The target was the HipA-like protein from Saprospira grandis.

Target sequence: MRKATVLFKGEEAADIWQEKDGSFGFRYRDAWFADPLRPSIIFRMPKSQQEYRSEHLFAYFFSILPEGGFRKRLCRDLKIDEDDDFGLLLRLAVEDATGAITLKDVEDV

Starting nanobody, numbered sequentially along its chain: QVQLVESGGALVQPGGSLRLSCAASGFTGTFIWARWYRQAPGKEREWVAGMYGSGSYISYEDSVKGRFTISRDDARNTVYLQMNSLKPEDTAVYYCNVDNHEEYWGQGTQVTVSS

Folding the sequences together gives this model.
């Protein structure tokens, strides 16, 4: 199982992970979920539900991944399987803090 | 409405340099990734350079590596392509492509390298 902490503007808001069967989970942290002043950090995954599950990488996270020749070259340089969307996400989002949503504390258990 | 406007394309002699600009307007936030493509006459559009985030990951097509540099200015919402040591085979229409959860393309700018 691979997982990471999801940060919103540098604050810990949620967890994202991939199960052994390849399916995905996203869960708002309890403190973030319970606080009405804390926003839903992803429009299509609002705080009306604390946990989300999917057989495919959630659309928000998939939409920020490169594709085409850029993806091919980047994956070659990083030694990542082009078909491993989550592996690419974990590498790119940990290394770049420019967006509102970033990742940290990557674990492979 | 998001609009991308490329500029800087020109006729230049081999060995010369050009700086292409891609100014984005009408969106809020920062680019998630930015790319440059080019299309030569009679050929398919090909990827040239890409930048993820604020520049933590940058990659180039092999034929331009070491000669071209992609960069960005977030304050101006502008992406650049500095092209040095230009060759006749770099002649193409250059297209800017950016993504902020939706993909956007510019109309292109013509670069011609000829003596």
């Amino acid at each position: 199982m691979r997982k990471a902490t999801v940060l919103f503007k540098g604050e810990e808001a949620a967890d994202i992970w991939q199960e052994k069967d390849g399916s995905f989970g996203f869960r708002y942290r309890d403190a973030w979920f319970a606080d009405p002043l804390r926003p839903s950090i992803i429009f299509r995954m609002p705080k009306s539900q604390q946990e989300y599950r999917s057989e495919h990488l959630f659309a928000y996270f998939f939409s920020i991944l490169p594709e085409g020749g850029f993806r091919k070259r980047l994956c070659r340089d990083l030694k990542i399987d082009e078909d491993d969307d989550f592996g690419l996400l974990l590498r790119l989002a940990v290394e770049d803090a420019t967006g509102a949503i970033t990742l940290k504390d990557v674990e492979d258990v | 409405q998001v609009q991308l406007v490329e500029s800087g394309g020109a006729l230049v002699q081999p060995g010369g340099s050009l700086r292409l600009s891609c100014a984005a307007s009408g969106f809020t936030g920062t680019f998630i990734w930015a790319r440059w493509y080019r299309q030569a006459p009679g050929k398919e559009r090909e990827w040239v350079a890409g930048m993820y985030g604020s520049g933590s990951y940058i990659s180039y097509e092999d034929s331009v590596k070491g000669r071209f540099t992609i960069s960005r200015d977030d304050a101006r919402n502008t992406v650049y392509l500095q092209m040095n040591s230009l060759k006749p085979e770099d002649t193409a229409v250059y297209y800017c492509n950016v993504d902020n959860h939706e993909e956007y393309w510019g109309q292109g700018t013509q670069v011609t390298v000829s003596s």

All structures and binding outcomes here were computed, and none has experimental support.

## Variant S54N

S54N replaced Ser54 in the nanobody's CDR2. The starting design, which served as the first template, had no reliable pose, so the serine's contacts were unknown. Predicted affinity went down. The variant could not be placed reliably either, leaving the decline unexplained.

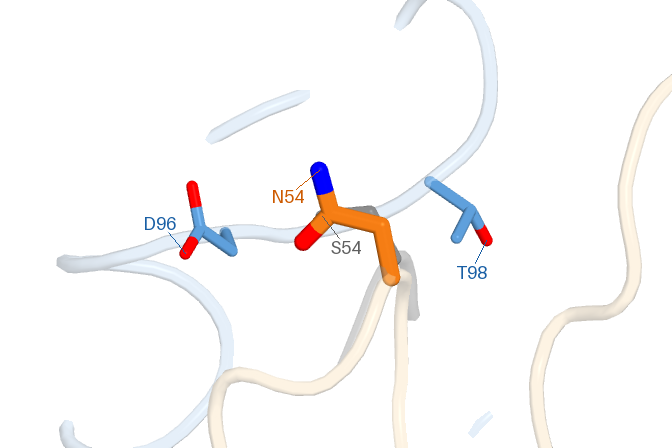
S54N is shown with target Asp96 and Thr98, with the old side chain gray, the new one orange and target residues blue. These views use one predicted model apiece and draw its polar contacts as dashes; only those that persist from model to model count as bonds in the text.

## Variant Y52V

Y52V exchanged an aromatic CDR2 residue, its partners likewise unknown, for a short branched one. Relative to the template, it weakened the predicted association. No dependable pose emerged to show what the tyrosine had supplied.

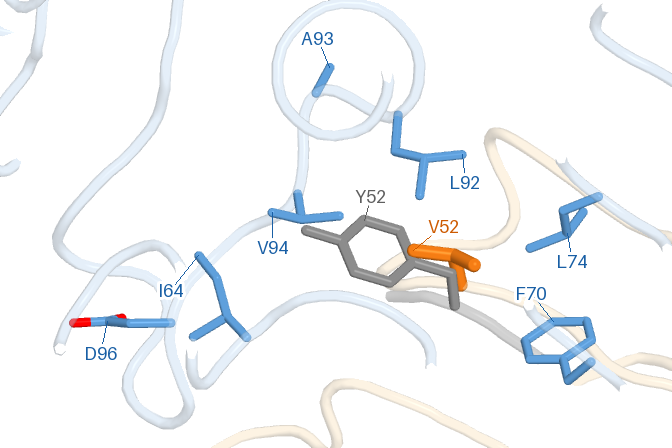
Y52V is shown with target residues including Ile64, Phe70, Leu92 and Val94.

## Variant T30S

T30S removed a methyl group from Thr30 in CDR1, whose contacts were also undefined. In silico, affinity was on par with the template, which was retained. Ser30 only grazed target Thr98, and the methyl group apparently mattered little.

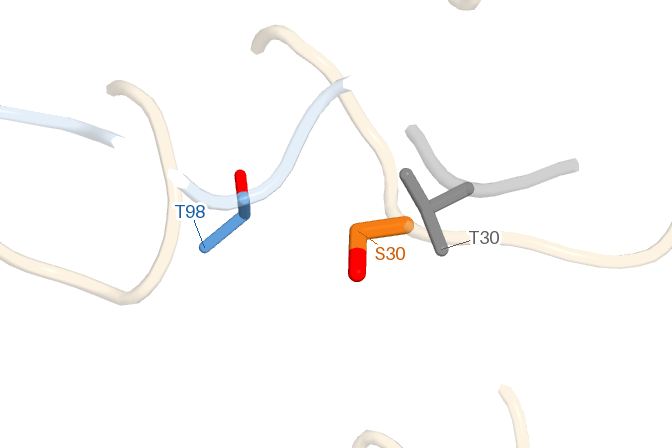
T30S is shown with target Thr98.

## Variant G50S

G50S added a small side chain at Gly50 in CDR2, which had no assignable contacts. Taken alone, this variant was predicted to bind less tightly than the template. Its placement was too uncertain to reveal why.

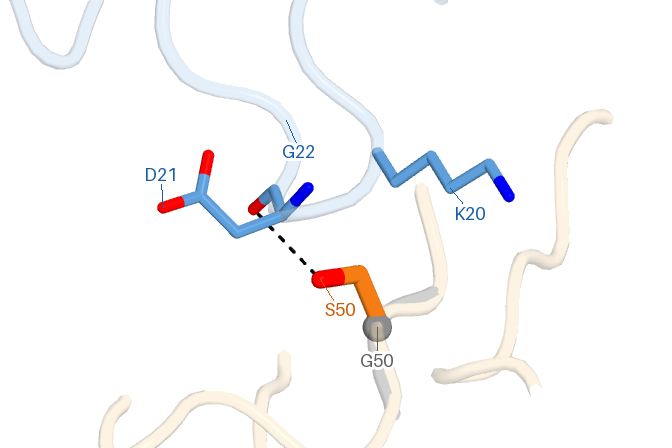
G50S is shown with target Lys20, Asp21 and Gly22, the old binder laid onto the new pose.

## Variant D99K

D99K reversed the charge of Asp99 in CDR3, another residue with unknown partners. Predicted affinity went up, and the variant became the template. The complex now had a credible pose, with Lys99 against target Ser63 and Ile64. Lysine's long aliphatic stem may have suited this uncharged patch better than a short carboxylate.

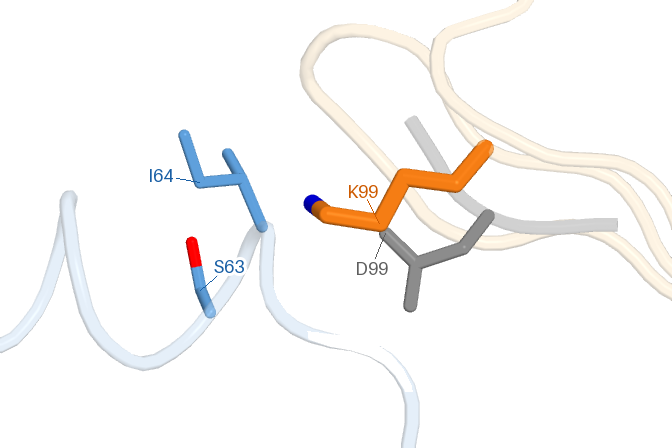
D99K is shown with target Ser63 and Ile64.

## Variant Y57V

Y57V shortened Tyr57 in CDR2, which lay against target Leu74, Leu78, Leu92 and Glu95. The replacement weakened the modelled association relative to the template, and the pose became uncertain. Valine, although hydrophobic, probably lacked the reach to cover this leucine cluster.

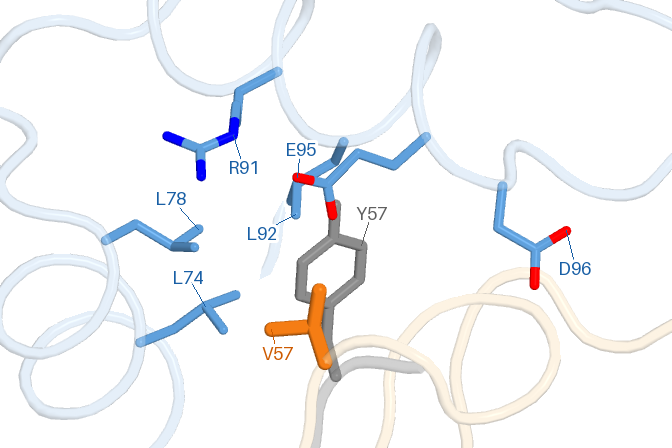
Y57V is shown with target residues including Leu74, Leu78, Leu92 and Glu95.

## Variant G50R

G50R put a long, charged side chain where the binder's Gly50 had lightly touched target Phe70. Computed affinity declined steeply relative to the template. No reliable pose remained, suggesting that arginine could not be accommodated beside the target's aromatic ring.

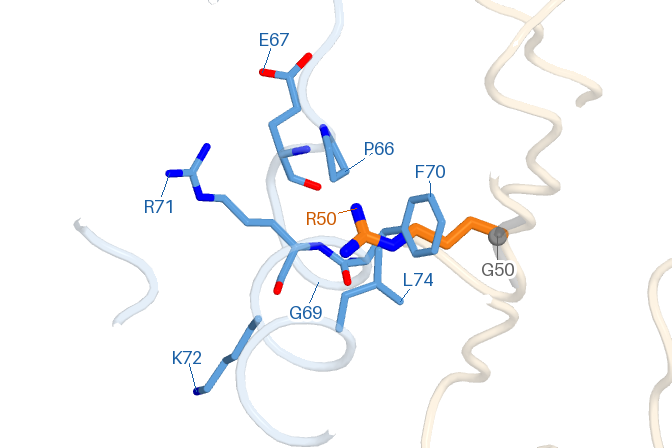
G50R is laid onto the earlier design's pose, with target residues including Pro66, Gly69 and Phe70.

## Variant W33Y

W33Y replaced Trp33 in CDR1, which skimmed target Ser63, Ile64, Leu65, Pro66 and Phe70. The variant was predicted to bind far more tightly and became the template. Tyr33 settled against target Leu65, Pro66 and Phe70, while binder Lys99 traded its packing on target Ser63 for a hydrogen bond to that residue's backbone. The smaller ring apparently fitted closely where the indole could not.

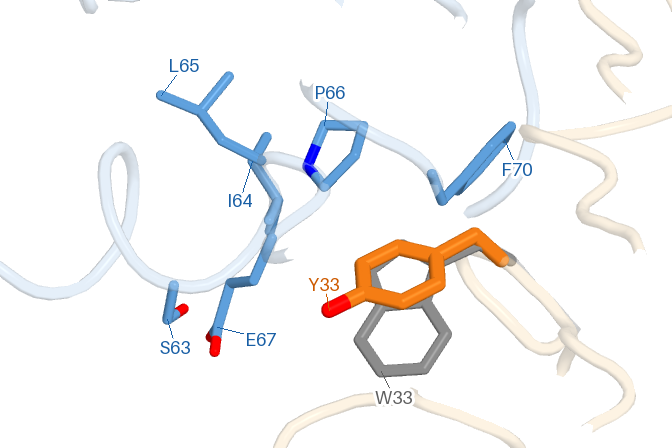
W33Y is shown with target residues including Leu65, Pro66 and Phe70.

## Variant M51F

M51F introduced a ring at Met51 in CDR2, which made marginal contact with target Phe70. Predicted affinity stayed flat, and the template was kept. Phe51 was equally peripheral, which probably explained the tolerance. Elsewhere, binder Ser59 gained contact with target Leu74, and binder Lys65 no longer lay near the like-charged target Arg73, without evident net benefit.

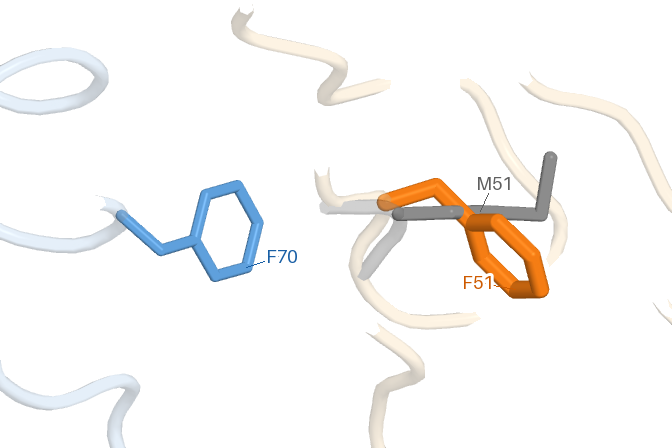
M51F is shown with target Phe70.

## Variant S54Y

S54Y enlarged binder Ser54, which hydrogen-bonded to target Asp96 through both backbone and side chain. The predicted association was essentially unaltered, so the template stood. Tyr54 kept the backbone bond and rested on target Asp96 and Thr98, and binder Lys65 again lost its proximity to target Arg73. New packing may have offset the lost side-chain bond, although these contacts did not explain the earlier decline with asparagine.

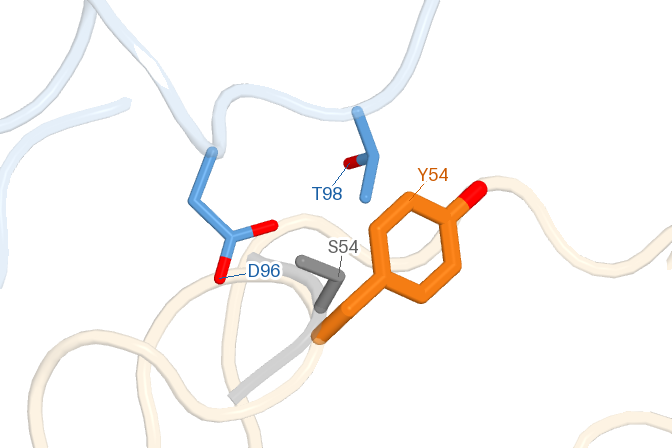
S54Y is shown with target Asp96 and Thr98.

## Variant G53K/N100S

G53K/N100S changed Gly53 in CDR2, which brushed target Asp96 and Thr98, and Asn100 in CDR3, which had no persistent target contact. In silico, affinity improved over the template, and both replacements were carried forward.

Lys53 formed a salt bridge with target Glu95, and Ser100 lightly touched target Ala97. Binder Ile32 and Tyr52 gained packing on target Ala97 and Val94, respectively, and binder Tyr33 hydrogen-bonded to the backbone of target Leu65. Binder Ser54 and Ser56 lost their hydrogen bonds to target Asp96. The gains plausibly outweighed these losses, but neither replacement could be credited separately.

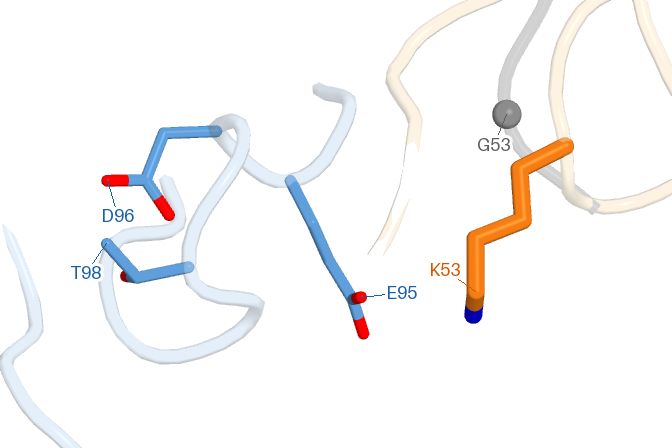
G53K is shown with target Glu95, Asp96 and Thr98.

## Variant G50R/Y52H

G50R/Y52H altered two CDR2 residues. Gly50 just reached target Phe70, whereas Tyr52 lay against target Pro66, Phe70, Leu92 and Val94 and hydrogen-bonded to the backbone of target Ile64. The variant was predicted to bind far less tightly than the template and had no trustworthy pose. G50R had already been damaging alone, so the histidine's share could not be judged.

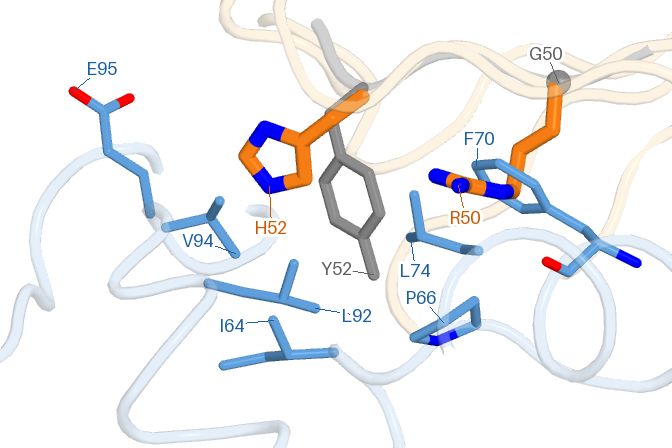
G50R/Y52H is laid onto the earlier design's pose, with target residues including Ile64, Pro66, Phe70 and Leu92.

## Variant S100E

S100E placed a carboxylate at binder Ser100, which had only a glancing contact with target Ala97. Predicted affinity went sharply down. Glu100 touched that alanine just as lightly, but binder Tyr33 lost its bond to target Leu65, and binder Lys99 lost the packing on target Ser63 that it showed in this template. The longer side chain may have unsettled the neighboring contacts.

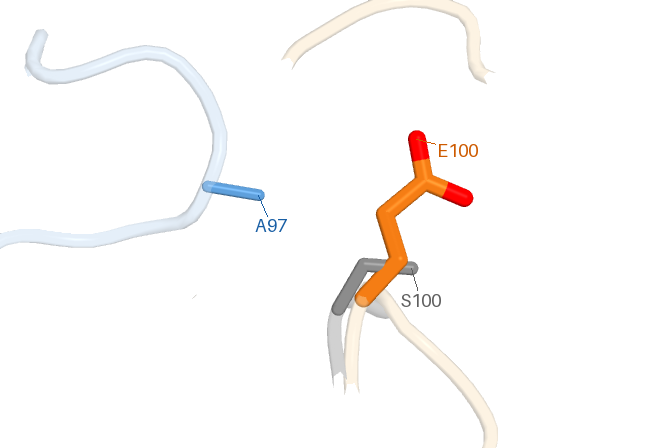
S100E is shown with target Ala97.

## Variant Y52F

Y52F removed the hydroxyl through which binder Tyr52 bonded to the backbone of target Ile64. Relative to the template, it weakened the predicted association. Phe52 still met target Pro66, Phe70 and Leu92, and contacted Asp96 in place of Val94, but the hydrogen bond was gone.

Binder Ile32 lost its packing on target Ala97, binder Tyr33 gained packing on target Leu65, and binder Lys99 exchanged packing on target Ser63 for a bond to its backbone. The hydroxyl probably helped to anchor the ring, a role that valine could not have filled either.

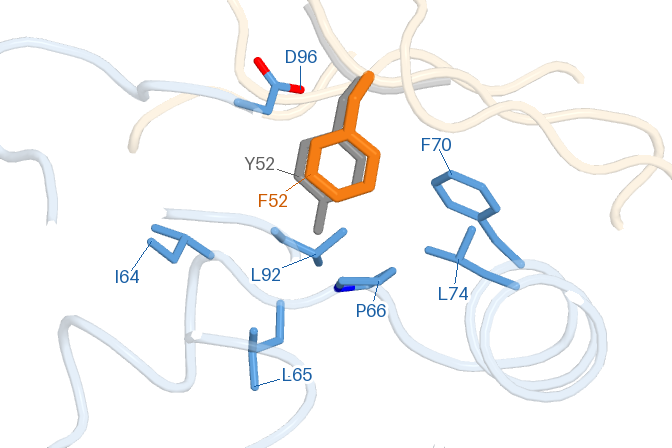
Y52F is shown with target residues including Ile64, Pro66, Phe70, Leu92 and Asp96.

## Variant S100K

S100K put a positive charge where binder Ser100 grazed target Ala97. Computed affinity fell far below that of the template. Lys100 found no stable partner, binder Ile32 lost its packing on target Ala97, and binder Tyr33 lost its bond to target Leu65. Since both charges fared badly, size seemed a likelier cause than the sign of the charge.

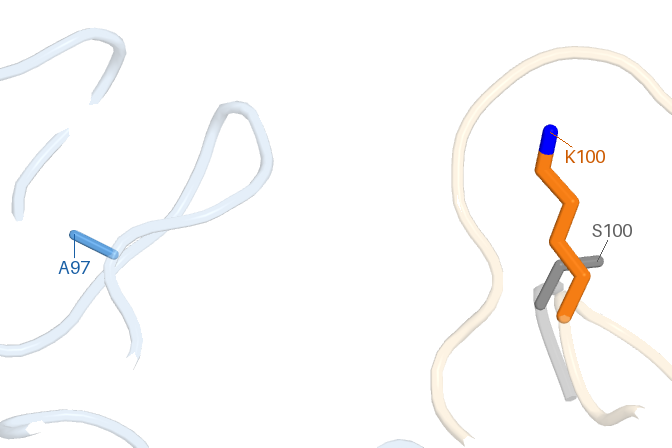
S100K is shown with target Ala97.

## Variant S100L

S100L replaced the same serine beside target Ala97 with a hydrophobic residue. Taken alone, the variant was predicted to bind much less tightly than the template. Leu100 did pack against the alanine, so the contacts did not explain the loss. Together with glutamate and lysine, however, it suggested that this CDR3 position tolerated little bulk.

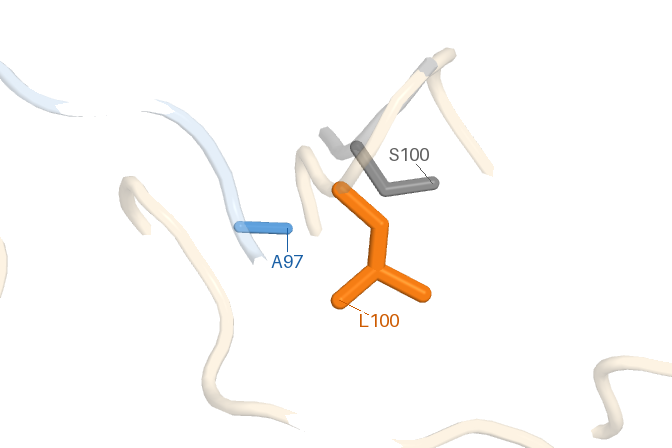
S100L is shown with target Ala97.

## The final design and the target's preferences

The best design carried W33Y/G53K/D99K/N100S. Its predicted binding was far better than that of the starting nanobody, although the interface was modelled with only moderate confidence.

Final sequence: QVQLVESGGALVQPGGSLRLSCAASGFTGTFIYARWYRQAPGKEREWVAGMYKSGSYISYEDSVKGRFTISRDDARNTVYLQMNSLKPEDTAVYYCNVKSHEEYWGQGTQVTVSS

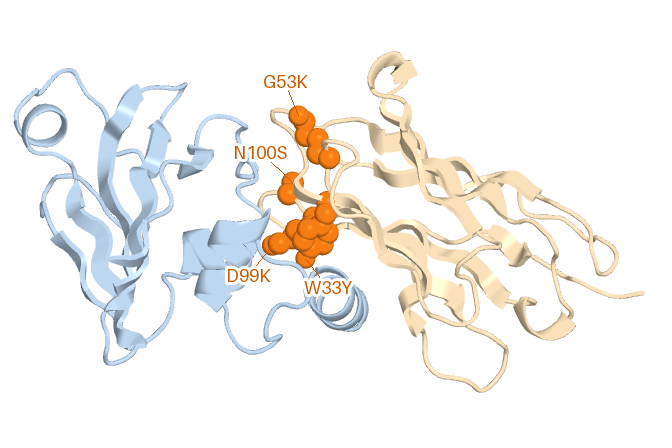
The whole final complex is shown with the target pale blue, the binder pale orange and side chains that differ from the start as orange spheres.

The predictions favored a binder that laid tyrosines on the target's hydrophobic surface and hydrogen-bonded them to the adjacent backbone. Binder Tyr33 and Tyr52 covered target Pro66 and Phe70 while bonding to Leu65 and Ile64, respectively. Binder Tyr57 covered target Leu74, Leu78, Leu92 and Val94 while bonding to Arg91 and Leu92.

Around this core, the models preferred lysine to aspartate at binder position 99, beside target Ser63. They also favored the combination of binder Ser100 with Lys53, the latter facing target Glu95. Binder Trp47 lay against target Gly69, Phe70 and Arg73, and binder Asp62 formed salt bridges with target Arg73 and Arg76, but neither was varied.

Aromatic replacements at binder positions 51 and 54 brought no predicted gain. The predictions argued against adding a side chain at binder Gly50, giving up tyrosine at position 52 or 57, and placing a large residue, whether charged or hydrophobic, at position 100.